# Side-chain changes in an antibody Fv directed at tRNA-(ms2io6A)-hydroxylase

The starting design is an antibody Fv modelled against a largely helical site on tRNA-(ms2io6A)-hydroxylase. All structures and binding effects described here come from computation, not measurement.

Target: MIKQQYADFATIENFLLCETPKQWIHKALANVELMLIDHAHCEMKAASSAMTYIYKHPDKYDLVTRMSKIAREELVHFEQVMRILKKRDIEYRAITASRYASQLIKAARTDKEGRFIDALIIGAYIEARSCERFAKIAPFLDEELQKFYNGLLESEKRHFTIYLHFAEKYSSVDIGKHIARIGEVEKELILSTDSEFRFHSGI

Starting design: VH: QVQLQQSGPGLVKPSGTLSLTCAVSGASFFYLFVYSWVRQSPGRGLEWIGGIKSKGTTFYSPSLKSRVTMSVDQPKNQFSLHLTSVTAADTAVYYCARFSTSEAYWGQGTLVTVSS VL: DIQLTQSPSSLSVSVGDRVTITCRASQAIGLFLAWYQQKPGKAPKLLLYAASKLQSGVPSRFSGSGSGTDFTLTISSLQPEDFATYYCQHNDDNHFFGGGTKVEIK

Predicted starting complex, target first:
């Protein structure tokens, strides 16, 4: 159960500190194949990240059980993107990751508990931004991709809620200031100029 | 189903303030939408007055910006227009609307006459 | 700010005619362009969004094209119910309308 003081962060609208700029939408529409490739990588990385909680926190039964579910859902999404790539003759290939996740991780606290809680907060930001970007780009995409991206919104919202819930539950201190601090970094990564297009890139 | 219901007086005196409210049913306020006011003088085109997002960010037409204030009341699921210092030129049908990239919902329209 | 110029301001046409309406933005707006139909006494109705995407329930005789600054609405074979005024709209945070194009019976 989320405490009342965190209710304002319970929705993606209240959680994110900025909206995705239209410049990102323009770049995404010019780079749909690359967006799909990176999206597949992001789903696989999300599954891997969820699995990490299982390995590192076996004593937290509720966390590991929910992260197992999240990991399976992320792998299903990965497979769905892979089927779209194959249908469109797009070769799935290795690409460099965006700066987004690595720069967010650098903002995490360095002590054991702080690093754990901030990782959960970062997970919440990744899920929230993904949901917001799927919703913003979907109207401009072809019918198949529009339907697919609109179909992902509910799972992204649920994953966001789960990450935030565990960050609140397992923190020994109020997380509000850490949500705000990480949010300012996330905002800067979204609004600032970026050297390459990726699903979570800047402008 | 989303519905927009307008309320407010249809007659305003010159130099007064035009005030209209739009109640949204069938959906909560949401970050993807801009909650807008559009007016249309008799026999003329549509003029976007401005809009407001769910968190209160406003966008106003440059020609009306000095006279326009908009607000949102999320608990009541309403948004409002205030247009000050009105003249006969402000006589029009006023519509509220909820705009997104792929959707538009309109209120029923309210004729507001500016007359002494 | 963004200004939208529609041409022509009016058309006199017959049922079955192909109708072409243009909208020019004062600066590039990408695909953030919508088209509306309005009949007398009614609120406008969204026809197309994202420059070319048909809204649910809109007949396929309506089509849109363009990106950047120059946009076109086409009605391939005008029907009696299509006599109306048509507006383009910059559909972003700001929602500026073009001046309108009145399509009338010849």

Numbering is sequential along each chain. Binder residues are marked VH or VL, and unmarked residues belong to the target.

VH Tyr31, VH Ser54 and VH Lys55 converge on Glu13, while VH Lys53 forms a salt bridge with Glu19 and VH Leu32 lies against Ala135 and Lys136. CDR-H3 and several VL residues surround Pro139 and Phe140. At the edges, VL Lys53 hydrogen-bonds to the Leu141 backbone and VL Asp92 pairs with Lys22. Each mutant is built on and compared with the current lead, initially this design.

## VH Tyr31Lys

This change in CDR-H1 is predicted to weaken binding severely. The tyrosine rests against Glu13 and Glu132 and hydrogen-bonds to Glu13 through its backbone. With lysine, no reliable pose emerges, suggesting that a charge complementary to the glutamates cannot replace the ring.

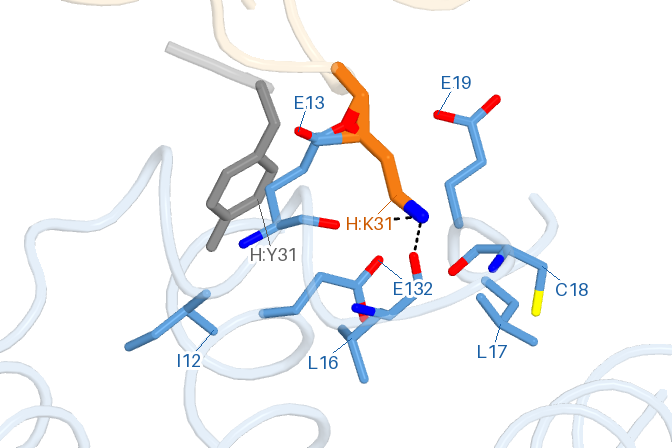
VH Tyr31Lys near Glu13, Glu19 and Glu132, with the old side chain in gray, the new one in orange and target residues in blue. Only one of the repeated predictions is pictured each time, with dashes for its possible hydrogen bonds; a bond that most other predictions lack is treated as absent in the text.

## VH Lys55Phe

Phenylalanine at this CDR-H2 position is computed to be highly unfavorable. The lysine lies along Glu13 and Asn14 and hydrogen-bonds to the Glu13 backbone, which a phenyl ring cannot do. The mutant cannot be placed with confidence, so its contacts are unknown.

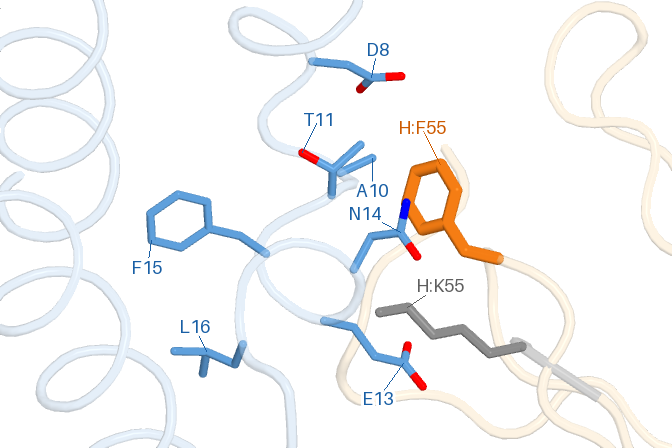
VH Lys55Phe beside Glu13 and Asn14.

## VH Tyr31Val

The valine mutant is predicted to bind far worse, and its pose is also uncertain. A short, branched side chain probably cannot span Glu13 and Glu132 as the ring does.

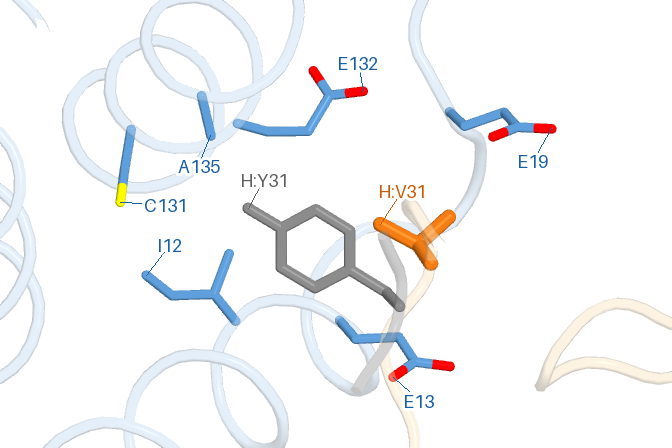
VH Tyr31Val with Glu13 and Glu132.

## VH Thr101Val

This CDR-H3 change is expected to help and is carried forward. Both residues contact Pro139 and Phe140. Valine keeps threonine's shape but exchanges a hydroxyl for a methyl, which plausibly suits these nonpolar rings.

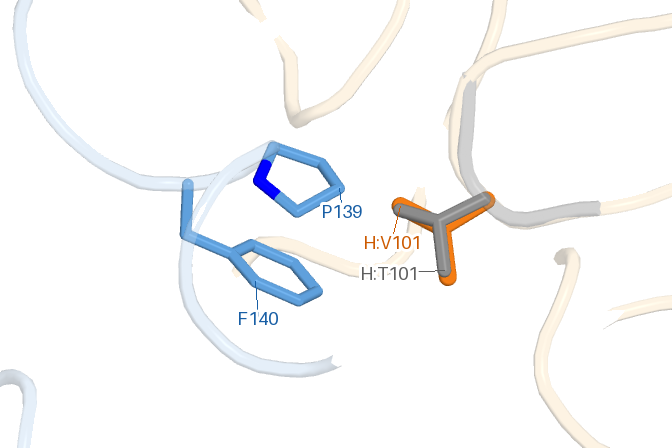
VH Thr101Val at Pro139 and Phe140.

## VH Phe30Asn

Asparagine here in CDR-H1 is predicted to boost binding and joins VH Val101 in the current lead. Old and new side chains alike only graze Glu13, so the contacts do not explain the gain.

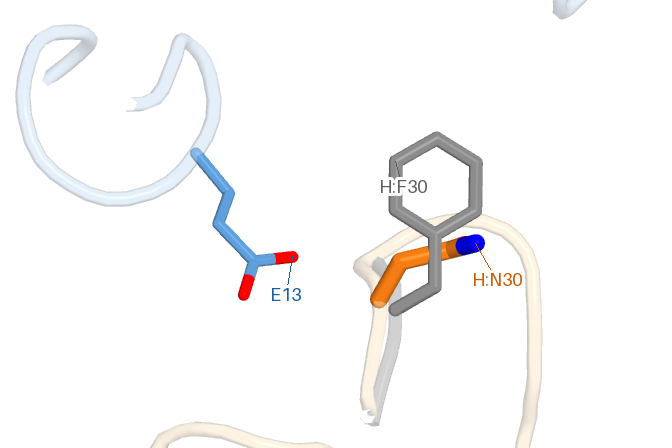
VH Phe30Asn near Glu13.

## VH Lys53His

Histidine at this CDR-H2 position is predicted to diminish binding sharply. The salt bridge with Glu19 becomes a simple contact, while VH Tyr31 loses Lys136 and VH Lys55 no longer rests against Glu13. Shorter and mostly uncharged, histidine seems a poor partner for the carboxylate.

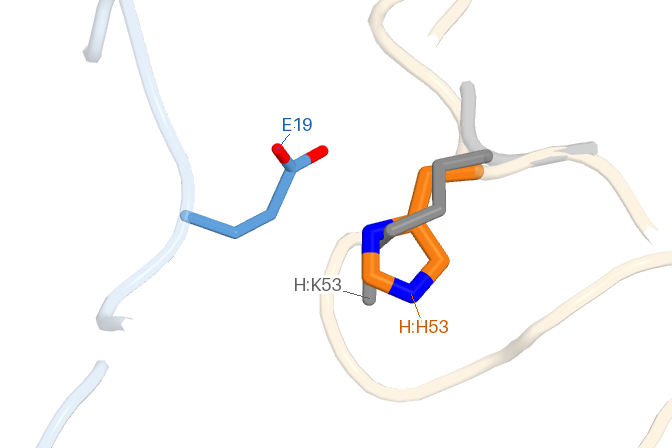
VH Lys53His at Glu19, with the old binder superimposed on the new pose.

## VH Leu32Arg

This CDR-H1 change is expected to hurt. Leucine sits against Ala135 in the current lead, whereas arginine scarcely reaches it. A long, charged side chain probably fits this small nonpolar surface poorly.

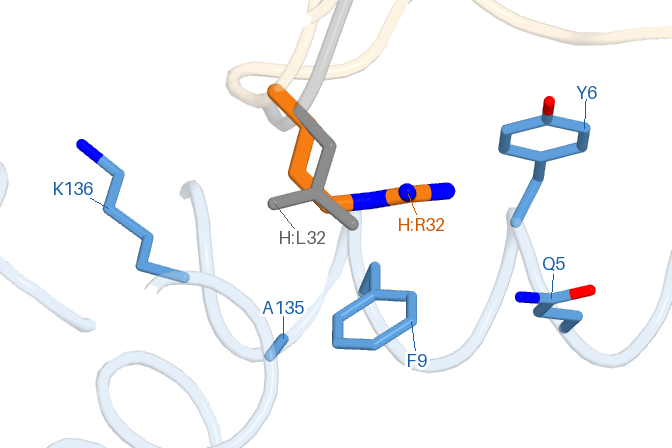
VH Leu32Arg among Phe9, Ala135 and Lys136.

## VH Lys55Leu

The leucine mutant is predicted to bind worse. In the current lead, the lysine hydrogen-bonds to the backbones of Glu13 and Leu16, but leucine merely brushes Glu13 and Asn14. VH Tyr31 also loses Lys136, although VL Lys53 gains a hydrogen bond to the Pro139 backbone. Together with the phenylalanine result, this suggests that the position needs a hydrogen-bond donor.

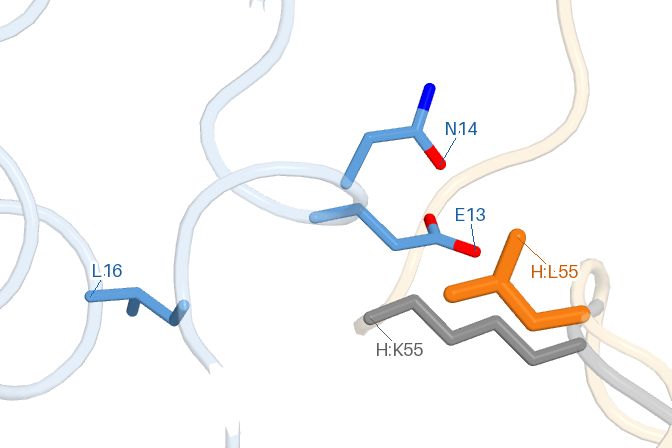
VH Lys55Leu with Glu13, Asn14 and Leu16.

## VL Phe32Val

Shrinking this CDR-L1 residue is computed to be unfavorable. Phenylalanine bridges Ile25, His26 and Phe140. Valine retains only Phe140, and VL Leu31 loses its own contact with that ring. New CDR-H1 contacts with Phe9, Glu19 and Glu132 apparently do not compensate.

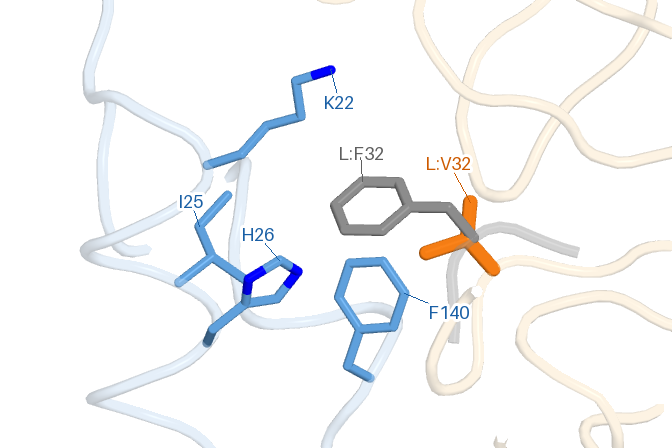
VL Phe32Val facing Ile25, His26 and Phe140.

## VH Ser102Val

Valine at this CDR-H3 position is predicted to weaken binding. It touches Pro139 as serine does, but the framework residue VL Tyr49 loses its contact with the proline. The extra bulk may crowd that neighbor.

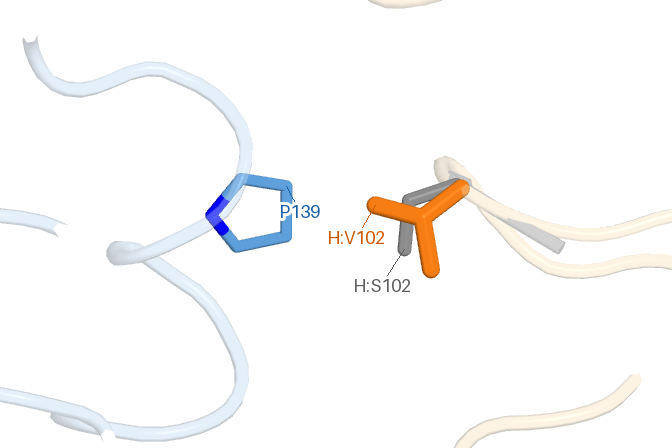
VH Ser102Val beside Pro139.

## VH Tyr31Thr

Threonine is expected to hurt. It keeps the backbone hydrogen bond to Glu13, adds a side-chain one and touches Glu19, while VH Asn30 and VH Leu32 reach Phe9. However, it gives up Glu132 and Lys136, VH Ser54 loses its bond to Glu13, and VH Lys55 no longer rests against that residue. The added polar contact seems not to repay these losses.

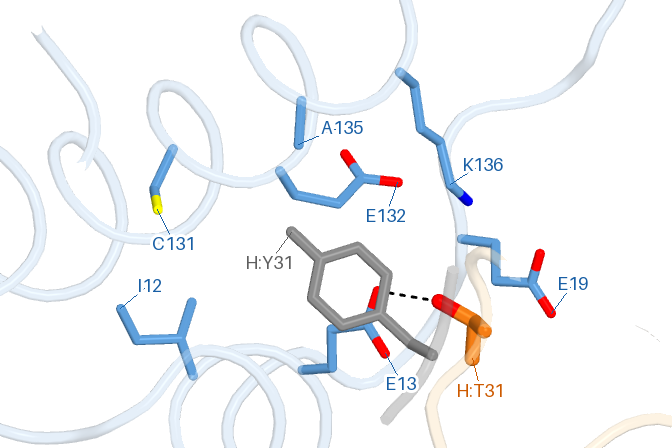
VH Tyr31Thr with Glu13, Glu19, Glu132 and Lys136.

## VH Tyr31Phe

Removing the hydroxyl is predicted to strengthen binding, and this mutant becomes the current lead. Phenylalanine preserves the backbone hydrogen bond and the contacts with Glu13, Glu132 and Lys136, and adds Phe9 and Glu19. VH Asn30 and VH Leu32 also meet Phe9, and VL Lys53 bonds to the Pro139 backbone. The ring appears to be what matters, perhaps settling more snugly without its hydroxyl.

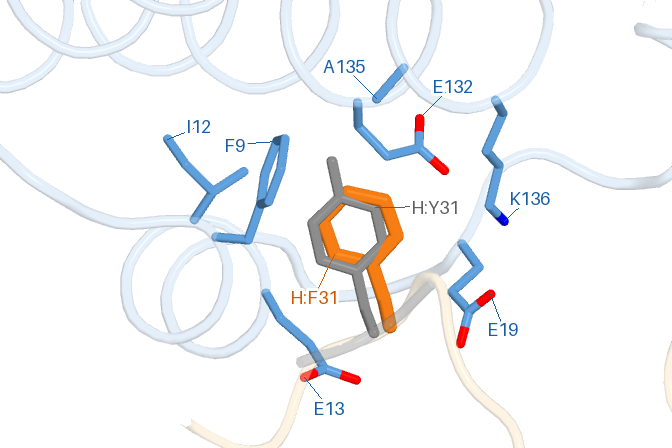
VH Tyr31Phe among Phe9, Glu13, Glu19, Glu132 and Lys136.

## VL Leu31Ile

This CDR-L1 change is predicted to diminish binding. Both isomers contact Phe140, but hydrogen bonds disappear from VL Tyr49 to Gln146 and from VL Lys53 to Gln146 and the Pro139 backbone. VL Lys53 instead leans against Pro139 and Phe140. Branching nearer the backbone may disturb this polar edge.

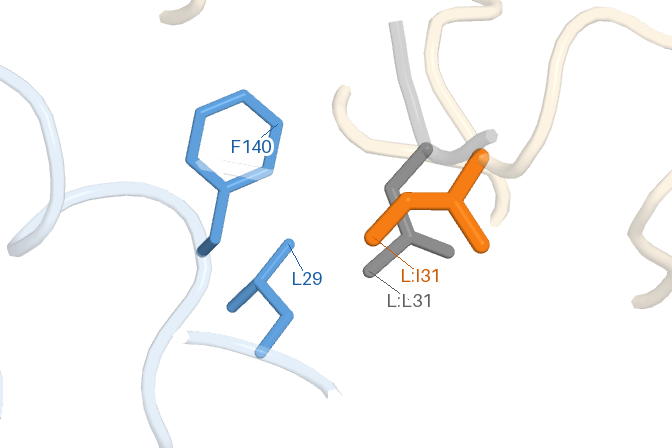
VL Leu31Ile near Leu29 and Phe140.

## VH Phe31Glu

Glutamate is computed to be strongly unfavorable. Of the ring's contacts, only those with Glu13 survive, and the new carboxylate lies close to Glu19, where repulsion is likely. VH Lys55 gains Asn14, but VH Ser54 loses its bond to Glu13 and VL Lys53 its bonds to the Pro139 and Leu141 backbones.

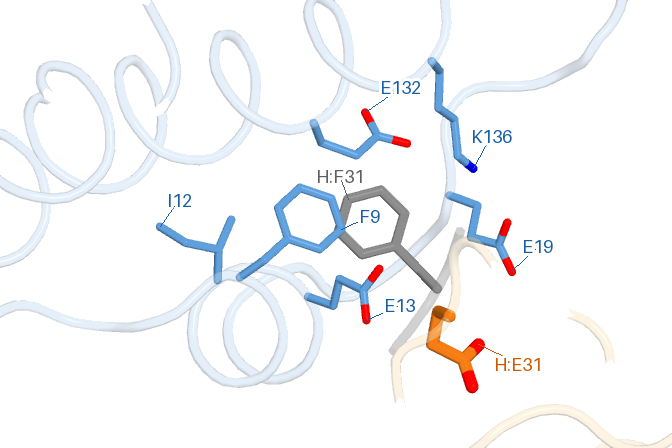
VH Phe31Glu with Phe9, Glu13, Glu19 and Glu132.

## VH Ser54Arg

This CDR-H2 change is predicted to leave binding about the same and is not retained. Arginine replaces serine's hydrogen bond to Glu13 with a salt bridge, bonds to Asn14 and touches Ala10. Meanwhile, VL Lys53 trades its bonds to Pro139 and Gln146 for contact with Phe140, so gains and losses may cancel.

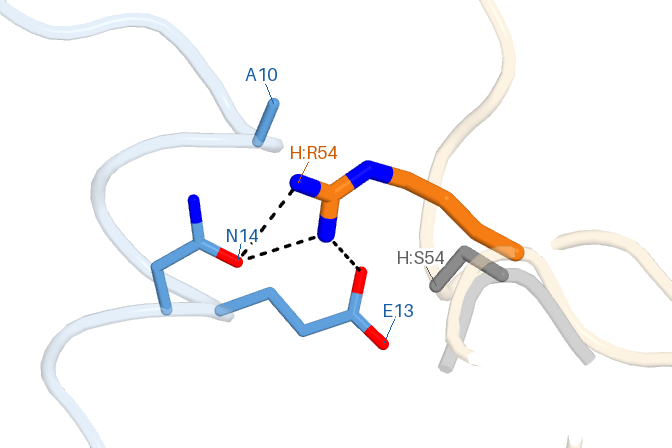
VH Ser54Arg with Ala10, Glu13 and Asn14.

## VL Ala50Ile

Enlarging this CDR-L2 residue is expected to hurt greatly. Isoleucine adds Pro139 to alanine's contact with Phe140, but VL Leu31 loses Phe140 and VL Tyr49 loses both Pro139 and Gln146. The larger side chain probably wedges its neighbors away from the target.

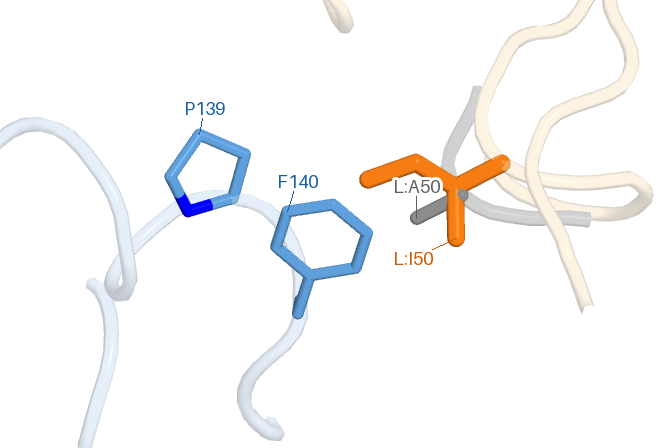
VL Ala50Ile against Pro139 and Phe140.

## The resulting design

The best design overall carries VH Phe30Asn+Tyr31Phe+Thr101Val. It is predicted to bind far better than the starting design, and its interface is modelled with confidence.

Final design: VH: QVQLQQSGPGLVKPSGTLSLTCAVSGASFNFLFVYSWVRQSPGRGLEWIGGIKSKGTTFYSPSLKSRVTMSVDQPKNQFSLHLTSVTAADTAVYYCARFSVSEAYWGQGTLVTVSS VL: DIQLTQSPSSLSVSVGDRVTITCRASQAIGLFLAWYQQKPGKAPKLLLYAASKLQSGVPSRFSGSGSGTDFTLTISSLQPEDFATYYCQHNDDNHFFGGGTKVEIK

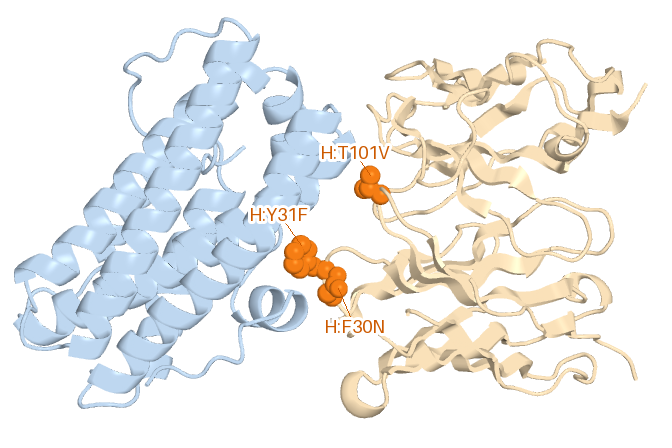
The whole final complex, with the target in pale blue, the binder in pale orange and side chains that differ from the start as orange spheres.

## What the target wants from a binder

Around Glu13, the predictions favor an aromatic ring at VH position 31, preferably phenylalanine, reaching from Phe9 to Glu132 and Lys136. Small or charged replacements are best avoided. They also favor lysine at VH position 53 for Glu19, lysine at VH position 55 for the target backbone, and leucine over arginine at VH position 32. VH position 54 accepts serine or arginine, and asparagine is preferred to phenylalanine at VH position 30 for reasons that remain unclear.

Around Pro139 and Phe140, the predictions favor a close nonpolar fit from VH Val101, VL Leu31 and the ring of VL Phe32, which also covers Ile25 and His26. VH Ser102 and VL Ala50 are best kept small. Added bulk there, or altered branching at VL position 31, is predicted to weaken binding and costs contacts made by VL Tyr49 and other neighbors.